Interviewer: How can a nanobody grip a site that mixes acidic side chains, aromatic rings and exposed loop backbone? The target is a bacterial MgsA AAA+ ATPase C-terminal domain-containing protein.

Target sequence: MPDDGYESNSEMQQIFSEDQRDRQPSNNEINWSVVDKADAARRIVTRKLLNGGKLHTGEDFERAAFVFQHGDTPDDYLLAHTLAMVAIARGQSSAIWIAAATLDRYLDSIHQPQIYGTQFHTKPDEPATQEPYNRGLISDAVRRQLGVPSQAAQEEQRKQSGAERPHP

Starting nanobody: QVQLVESGGGLVQPGGSLRLSCAASGFAFRFANMIWVRQAPGKGPEWIAYISGDTGEFRDDSTKGRFTISRDNAKNTLYLQMTSLKPEDTALYYCARERINYPGYAYRGPGTQVTVSS

Predicted structure:
């Protein structure tokens, strides 16, 4: 499903820029009470754009997936995954990673083992954990095709205490 | 506006019991993963108990079963039932919201003091 002659939605671009800017500070400097409120407002506007048929390009759907990835409910994460799949179907290959991350977040939110290893739980006085994690479902060869780090690379990420992990 | 407010602390004798409460507002408490953390004077924060969002199907504690975490989503309240208290449990106890993929926790309350002494 390549582009149908539509340009990316400028309001969706602005929403995404704000979403990403809120996550620019170092992890311990993010003001989550402010960011969570802004995230909720962005989900409302993004849903209106979706329902009004205003999003068209793969870029639009990738950006919307990030907005719902930053939601609070299993339905938010499942919608984010669906939007990431739409983005991929429209030729947005950069959305492959967020498609993997959103499926893992959905699984985590319903207490099922993650598949790709993109979700890390941290505790104040312990190393991060990716458990529960069904590592054997896919190989590193499959992970490479999805842009997901190898098991060895993920283990190095896990050991770093989690302070500066990549954010989806 | 996000708030977490702990209560139920106090002075208790060794071997005693105490129930801590954490009243939550300003976020989707029902779906949030929640933790109890304690901090004793001169020590770093210590993870005590975890409960998963929604039904709380997954729970864990670092106290070998002496403390039980639970939640009441209708009341937006998190609990910690403490039993077999020891002097080394003396600390400021606070609840916090876990944020997956980010270090530590997103919010915490000011805490409630638990003192275990003869």
């Amino acid at each position: 499903m390549p582009d149908d002659g539509y340009e990316s939605n400028s309001e969706m671009q602005q929403i995404f820029s704000e979403d990403q800017r809120d996550r620019q500070p170092s992890n311990n400097e993010i003001n989550w009470s402010v960011v969570d409120k802004a995230d909720a407002a962005r989900r409302i506007v993004t849903r209106k754009l979706l329902n009004g048929g205003k999003l068209h390009t793969g870029e639009d759907f990738e950006r919307a997936a990030f907005v719902f990835q930053h939601g609070d409910t299993p339905d938010d994460y499942l919608l984010a995954h669906t939007l990431a799949m739409v983005a991929i179907a429209r030729g947005q290959s950069s959305a492959i990673w967020i498609a993997a991350a959103t499926l893992d977040r959905y699984l985590d939110s319903i207490h099922q083992p993650q598949i790709y290893g993109t979700q890390f739980h941290t505790k104040p006085d312990e190393p991060a954990t990716q458990e529960p994690y069904n590592r054997g479902l896919i190989s590193d060869a499959v992970r490479r095709q999805l842009g997901v780090p190898s098991q060895a690379a993920q283990e190095e990420q896990r050991k770093q205490s989690g302070a500066e992990r990549p954010h989806p | 506006q996000v708030q977490l407010v702990e209560s139920g602390g106090g002075l208790v004798q060794p071997g005693g019991s105490l129930r801590l409460s954490c009243a939550a507002s300003g976020f989707a408490f029902r779906f949030a993963n929640m933790i109890w953390v304690r901090q004793a004077p001169g020590k770093g924060p210590e993870w005590i108990a975890y409960i998963s969002g929604d039904t709380g199907e997954f729970r864990d504690d670092s106290t070998k079963g002496r403390f039980t975490i639970s939640r009441d989503n209708a009341k937006n309240t998190l609990y910690l039932q403490m039993t077999s208290l020891k002097p080394e449990d003396t600390a400021l106890y606070y609840c916090a919201r876990e944020r997956i993929n980010y270090p530590g926790y997103a919010y915490r309350g000011p805490g409630t003091q638990v003192t275990v002494s003869s």

Designer: Every structure and change in binding here is computed rather than measured. Numbering runs sequentially along each chain, not by an antibody scheme, and each trial modifies the best design so far, the parent sequence.

Interviewer: Take S52R+R99Y+Y102L. Binder S52 grazes target H111, R99 salt-bridges target D36, and Y102 lies against target N27, I30, W32 and H167. Does this sacrifice binding strength?

Designer: Yes, predicted strength drops, and no reliable pose emerges. Losing the charge pair or the broad ring contact could be responsible.

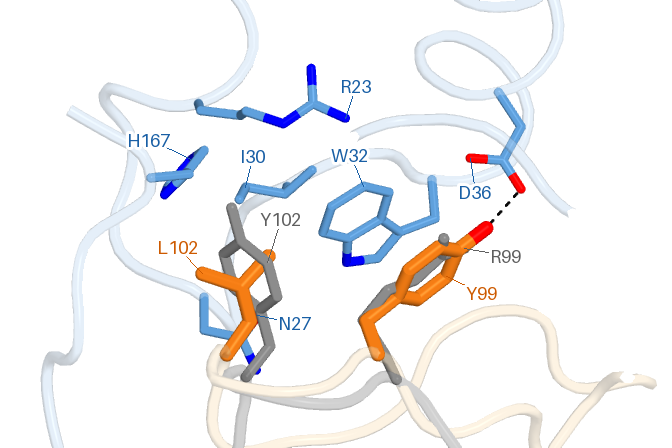
Y102L and R99Y near target W32 and D36, with old side chains gray, new ones orange and target residues blue. Throughout, dashed lines are the polar contacts of just the one model drawn; some don't hold up in repeat predictions, and the text doesn't count them.

Interviewer: Binder F31 rests on target T73 and P74, while A32 has no steady partner. How would you classify F31S+A32S?

Designer: Affinity-reducing, by prediction. The nanobody sits differently, with S31 against target Q157, so the ring may have steadied the original arrangement.

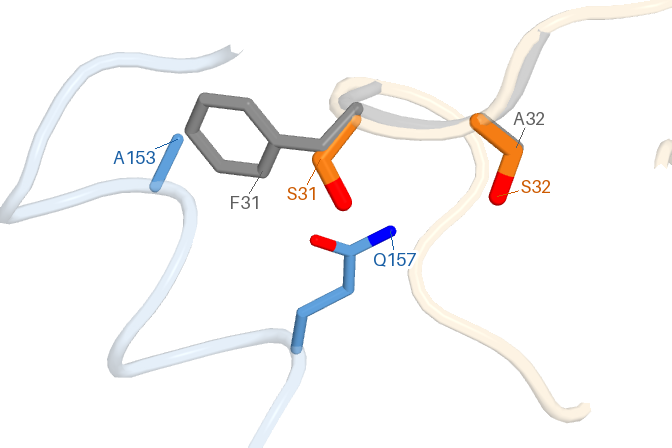
F31S+A32S near target A153 and Q157, with the old binder overlaid on the new pose.

Interviewer: Binder T55 lacks a stable contact, and I100 touches target D108, Q119 and H121. Is T55R+I100P deleterious to binding?

Designer: No, it is predicted to be advantageous, and both mutations enter the parent sequence. R55 reaches target P74 and I110 and salt-bridges D75, while P100 keeps target Q119 and H121. The added charge pair may help, though neither mutation is isolated.

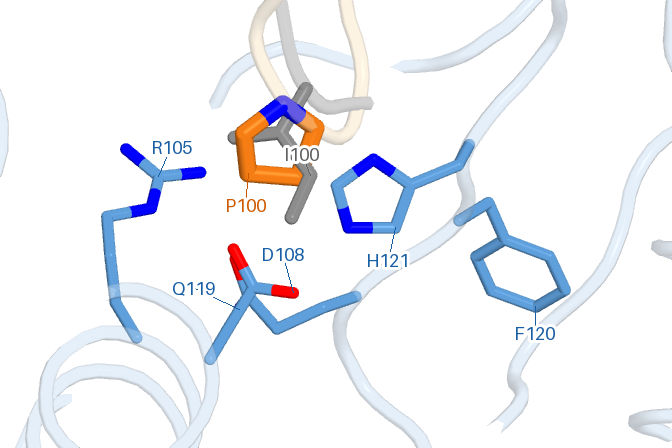
I100P beside target D108, Q119 and H121.

Interviewer: Binder F31 still meets target T73 and P74, and A32 remains free. Does F31S+A32S sacrifice strength in this background?

Designer: Yes, a large loss is predicted, with no dependable pose. Serine apparently cannot replace the ring's packing in this context.

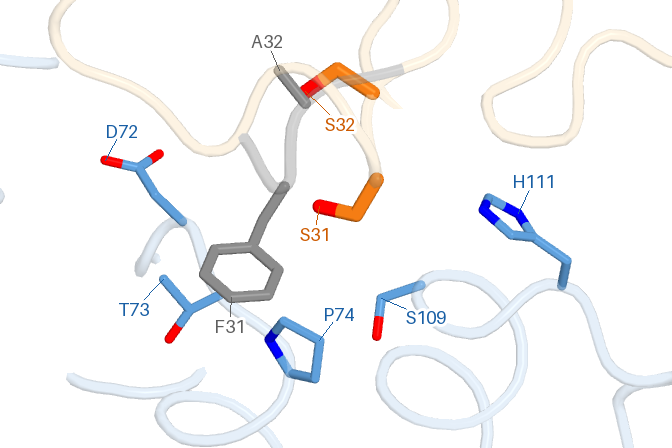
F31S+A32S near target T73 and P74.

Interviewer: Classify A28S+F31S, which replaces that same ring and an alanine brushing target D72 and T73.

Designer: Strongly affinity-reducing in the model, and the placement is uncertain. F31S is the common suspect, although it always comes with another mutation.

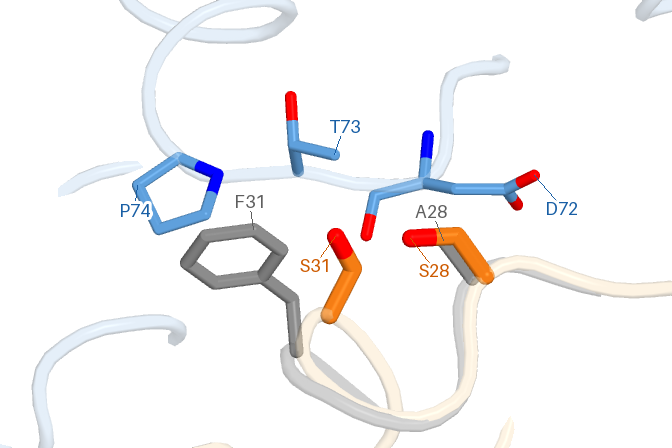
A28S+F31S overlaid on the earlier pose, near target D72, T73 and P74.

Interviewer: Binder R55 pairs with target D75, F58 touches target H111, and R99 pairs with target D36. Is R55E+F58Y+R99T deleterious?

Designer: Yes, severely so for predicted binding. None of the replacements holds a steady contact. Removing two positive charges and adding a negative one probably suits this acidic surface poorly.

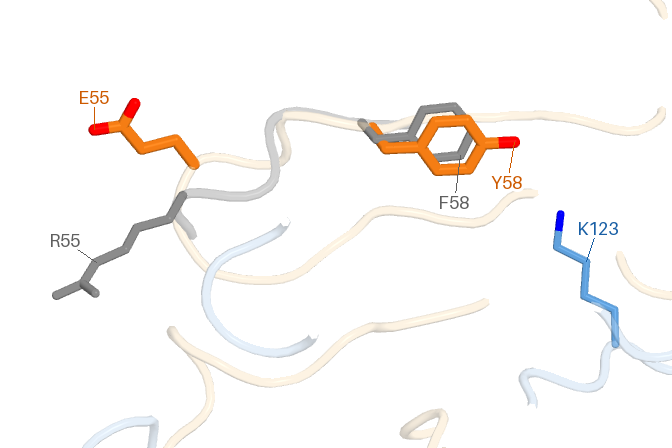
R55E and F58Y with target K123, the old binder overlaid on the new pose.

Interviewer: F31P+R99N+Y107F changes the ring on target T73 and P74, plus two partners of target D36: R99's charge and Y107's hydrogen bond. Is strength sacrificed?

Designer: Yes, predicted strength falls sharply. No trustworthy pose results, so stripping polar partners from that aspartate is only one possible cause.

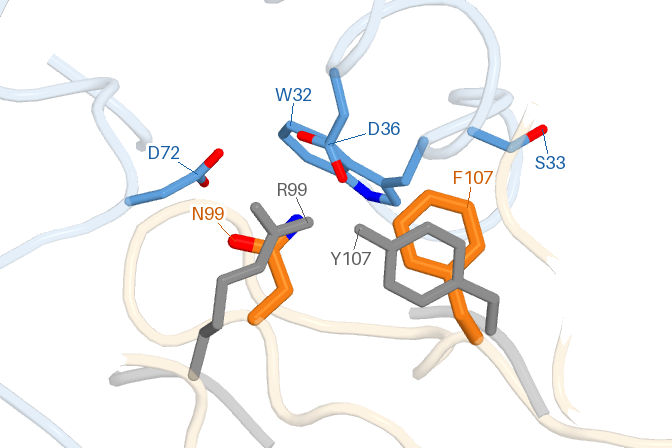
Y107F and R99N overlaid on the earlier pose, near target W32, S33 and D36.

Interviewer: Binder R55 contacts target P74, D75 and I110, while E98 touches and hydrogen-bonds target H121. Where does R55I+E98D fall?

Designer: It is computed to reduce affinity. I55 keeps only target I110, and D98 keeps the hydrogen bond without the packing. Shorter reach and the missing salt bridge may both matter.

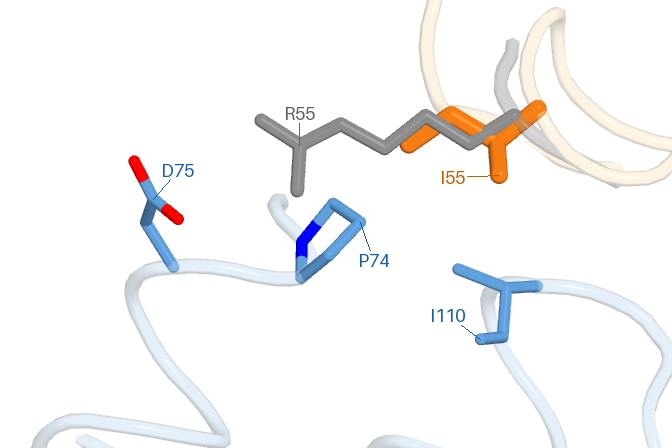
R55I beside target P74, D75 and I110.

Interviewer: Binder N33 only skims target D108 and H121, as D54 does target S109. Is N33V+D54P harmful to binding?

Designer: Yes, the prediction is unfavorable. V33 has no steady partner and P54 brushes target H111. R55 loses its contacts, suggesting that proline reshapes CDR2.

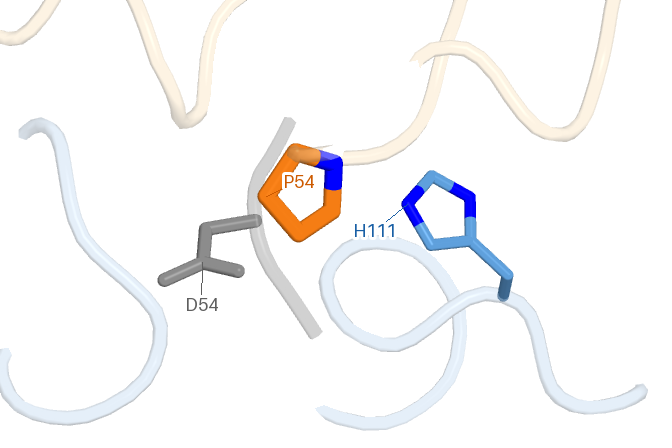
D54P beside target H111.

Interviewer: R55S+G56N replaces the arginine paired with target D75 and a glycine grazing target S109, I110 and H111. Does it cost strength?

Designer: Yes, the modelled cost is large. Neither new residue engages steadily, and binder F58 leaves target H111, perhaps because the loop shifts.

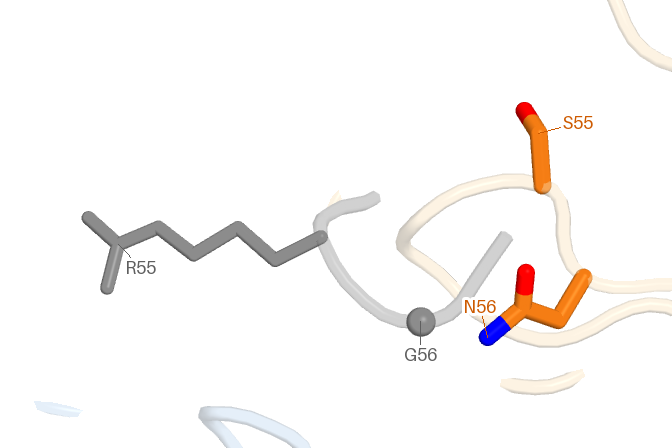
R55S+G56N, with the old binder overlaid on the new pose.

Interviewer: Classify A28S+F31S+R55T. Between them, the old residues contact the target stretch from D72 to D75.

Designer: Strongly affinity-reducing, as computed, with no convincing pose. Giving up ring packing and a salt bridge together plausibly leaves that stretch poorly held.

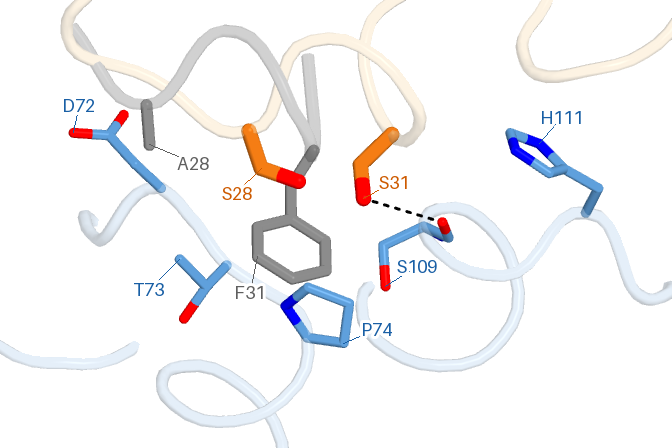
F31S and A28S near target D72, T73 and P74.

Interviewer: Binder F58 leans on target H111, and N101 hydrogen-bonds the backbone of target T118 and F120. Is F58L+N101E deleterious?

Designer: Yes, predicted binding suffers greatly. L58 retains its contact, but E101 trades the backbone bonds for a salt bridge to target R105, and binder R55 disengages. An amide can donate hydrogen bonds where a carboxylate cannot, which may explain the loss.

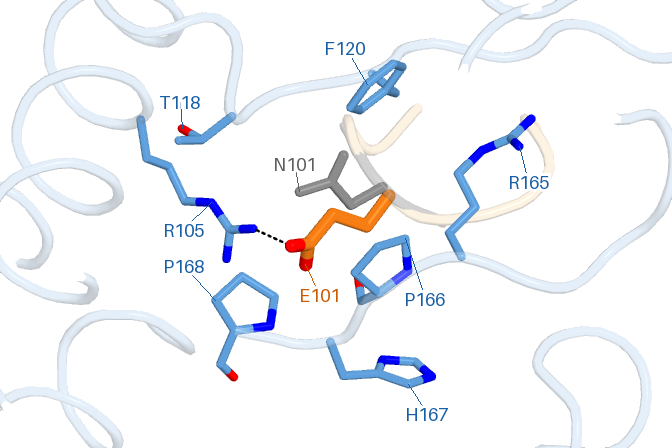
N101E among target R105, T118 and F120.

Interviewer: Binder P100 sits against target Q119 and H121, while Y107 touches target S33 and hydrogen-bonds target D36. Does P100N+Y107L sacrifice strength?

Designer: No, predicted strength improves, and both mutations carry forward. N100 hydrogen-bonds target D108 and Q119, and L107 lies on target W32 and S33. Binder V2 gains contacts while R55 loses its own. Asparagine plausibly suits its polar neighbors, though its contribution is not isolated.

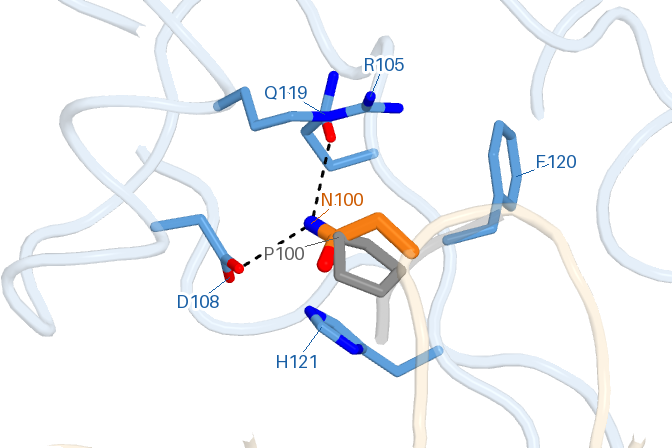
P100N beside target D108, Q119 and H121.

Interviewer: Classify F31S+G56P+L107Y. Binder F31 covers target T73 and P74, G56 has no steady contact, and L107 meets target W32 and S33.

Designer: Affinity-enhancing in the model, so this becomes the parent sequence. S31 hydrogen-bonds the backbone of target S109, Y107 bonds target D36 and the W32 backbone, and P56 stays free. Binder R30 and N33 also gain hydrogen bonds. Serine's value may depend on context, or the accompanying mutations may outweigh its cost.

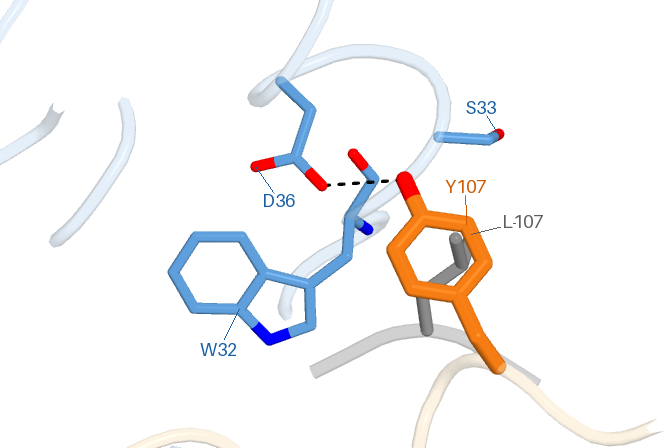
L107Y beside target W32, S33 and D36.

Interviewer: With binder S31 bonded to target S109 and Y50 against target K123, is S31T+Y50W deleterious?

Designer: Yes, binding is expected to weaken. W50 keeps the lysine contact, while T31 touches target P74 and S109 without the hydrogen bond, a plausible source of the loss.

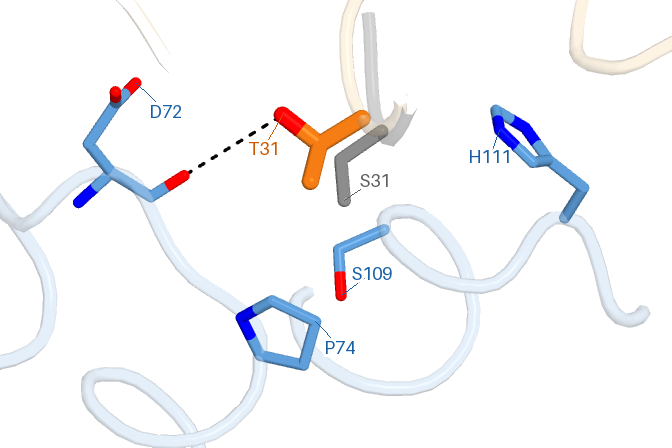
S31T near target P74 and S109.

Interviewer: Binder G53's backbone bonds target H111, and R99 contacts target W32 and D36. Does G53Q+R99I give up strength?

Designer: Yes, a great deal, by prediction. Q53 touches target H111 and I99 touches target W32, but the hydrogen bond and salt bridge vanish, along with bonds from CDR1. Packing alone seems a poor substitute.

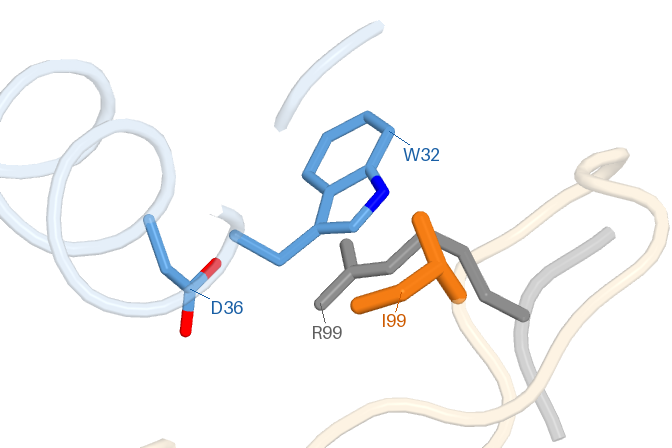
R99I beside target W32 and D36.

Interviewer: Binder S31 bonds target S109, and A32 lightly brushes target H111. How does S31Y+A32D classify?

Designer: As strongly reducing predicted affinity. Y31 moves onto target T73 and P74, D32 finds no steady partner, and binder A28 leaves target D72. Added bulk or negative charge may displace CDR1.

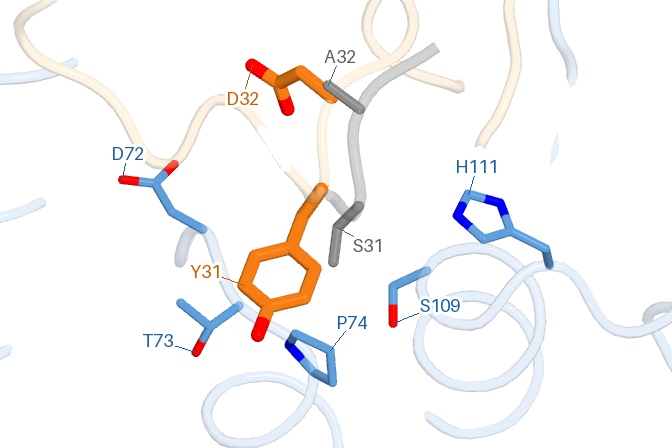
S31Y+A32D near target T73, P74 and S109.

Interviewer: Binder F27 grazes target D72, while Y107 hydrogen-bonds target W32 and D36. Is F27M+Y107F detrimental?

Designer: Yes, modelled binding weakens. M27 remains peripheral, and F107 still touches both target residues without bonding to them, which points to the missing hydroxyl.

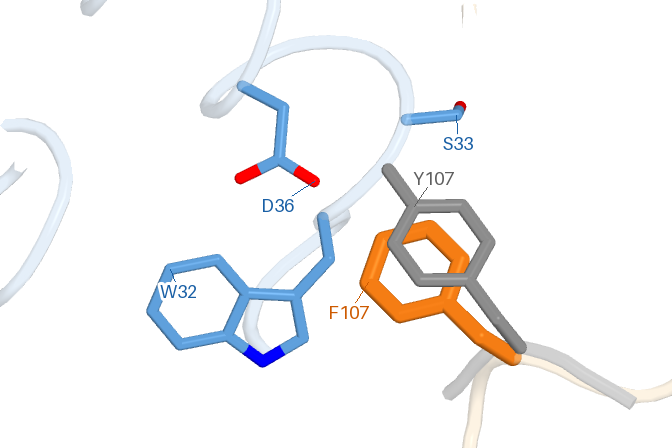
Y107F beside target W32, S33 and D36.

Interviewer: Which design is best overall?

Designer: The one carrying F31S+T55R+G56P+I100N, predicted to bind far better than the start, with a confidently modelled interface.

Its sequence: QVQLVESGGGLVQPGGSLRLSCAASGFAFRSANMIWVRQAPGKGPEWIAYISGDRPEFRDDSTKGRFTISRDNAKNTLYLQMTSLKPEDTALYYCARERNNYPGYAYRGPGTQVTVSS

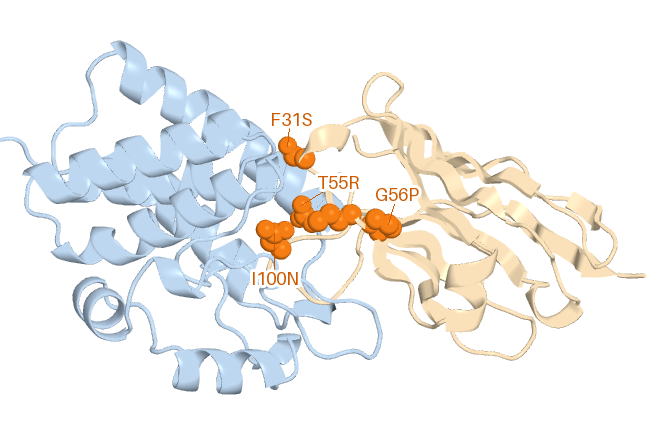
The whole final complex, target pale blue and binder pale orange, with side chains that differ from the start as orange spheres.

Interviewer: What does this target want from a binder?

Designer: The predictions favor a CDR3 that combines polar contacts with aromatic packing. Binder arginines 97 and 99 pair with target D72 and D36, and E98 bonds target H121. Small amides suit positions 100 and 101, facing target D108, Q119 and the nearby backbone. Tyrosines 102 and 107 meet target W32, the latter also bonding target D36.

Elsewhere, the model favors serine at 31 in this background, glycine at 53 beside target H111, and framework W47 against target K123, P124 and E126. Because mutations come in groups, individual preferences remain inferences. Still, the predictions argue against removing the charge at 99, putting an acid at 55 or 101, enlarging S31, or replacing Y107 with phenylalanine.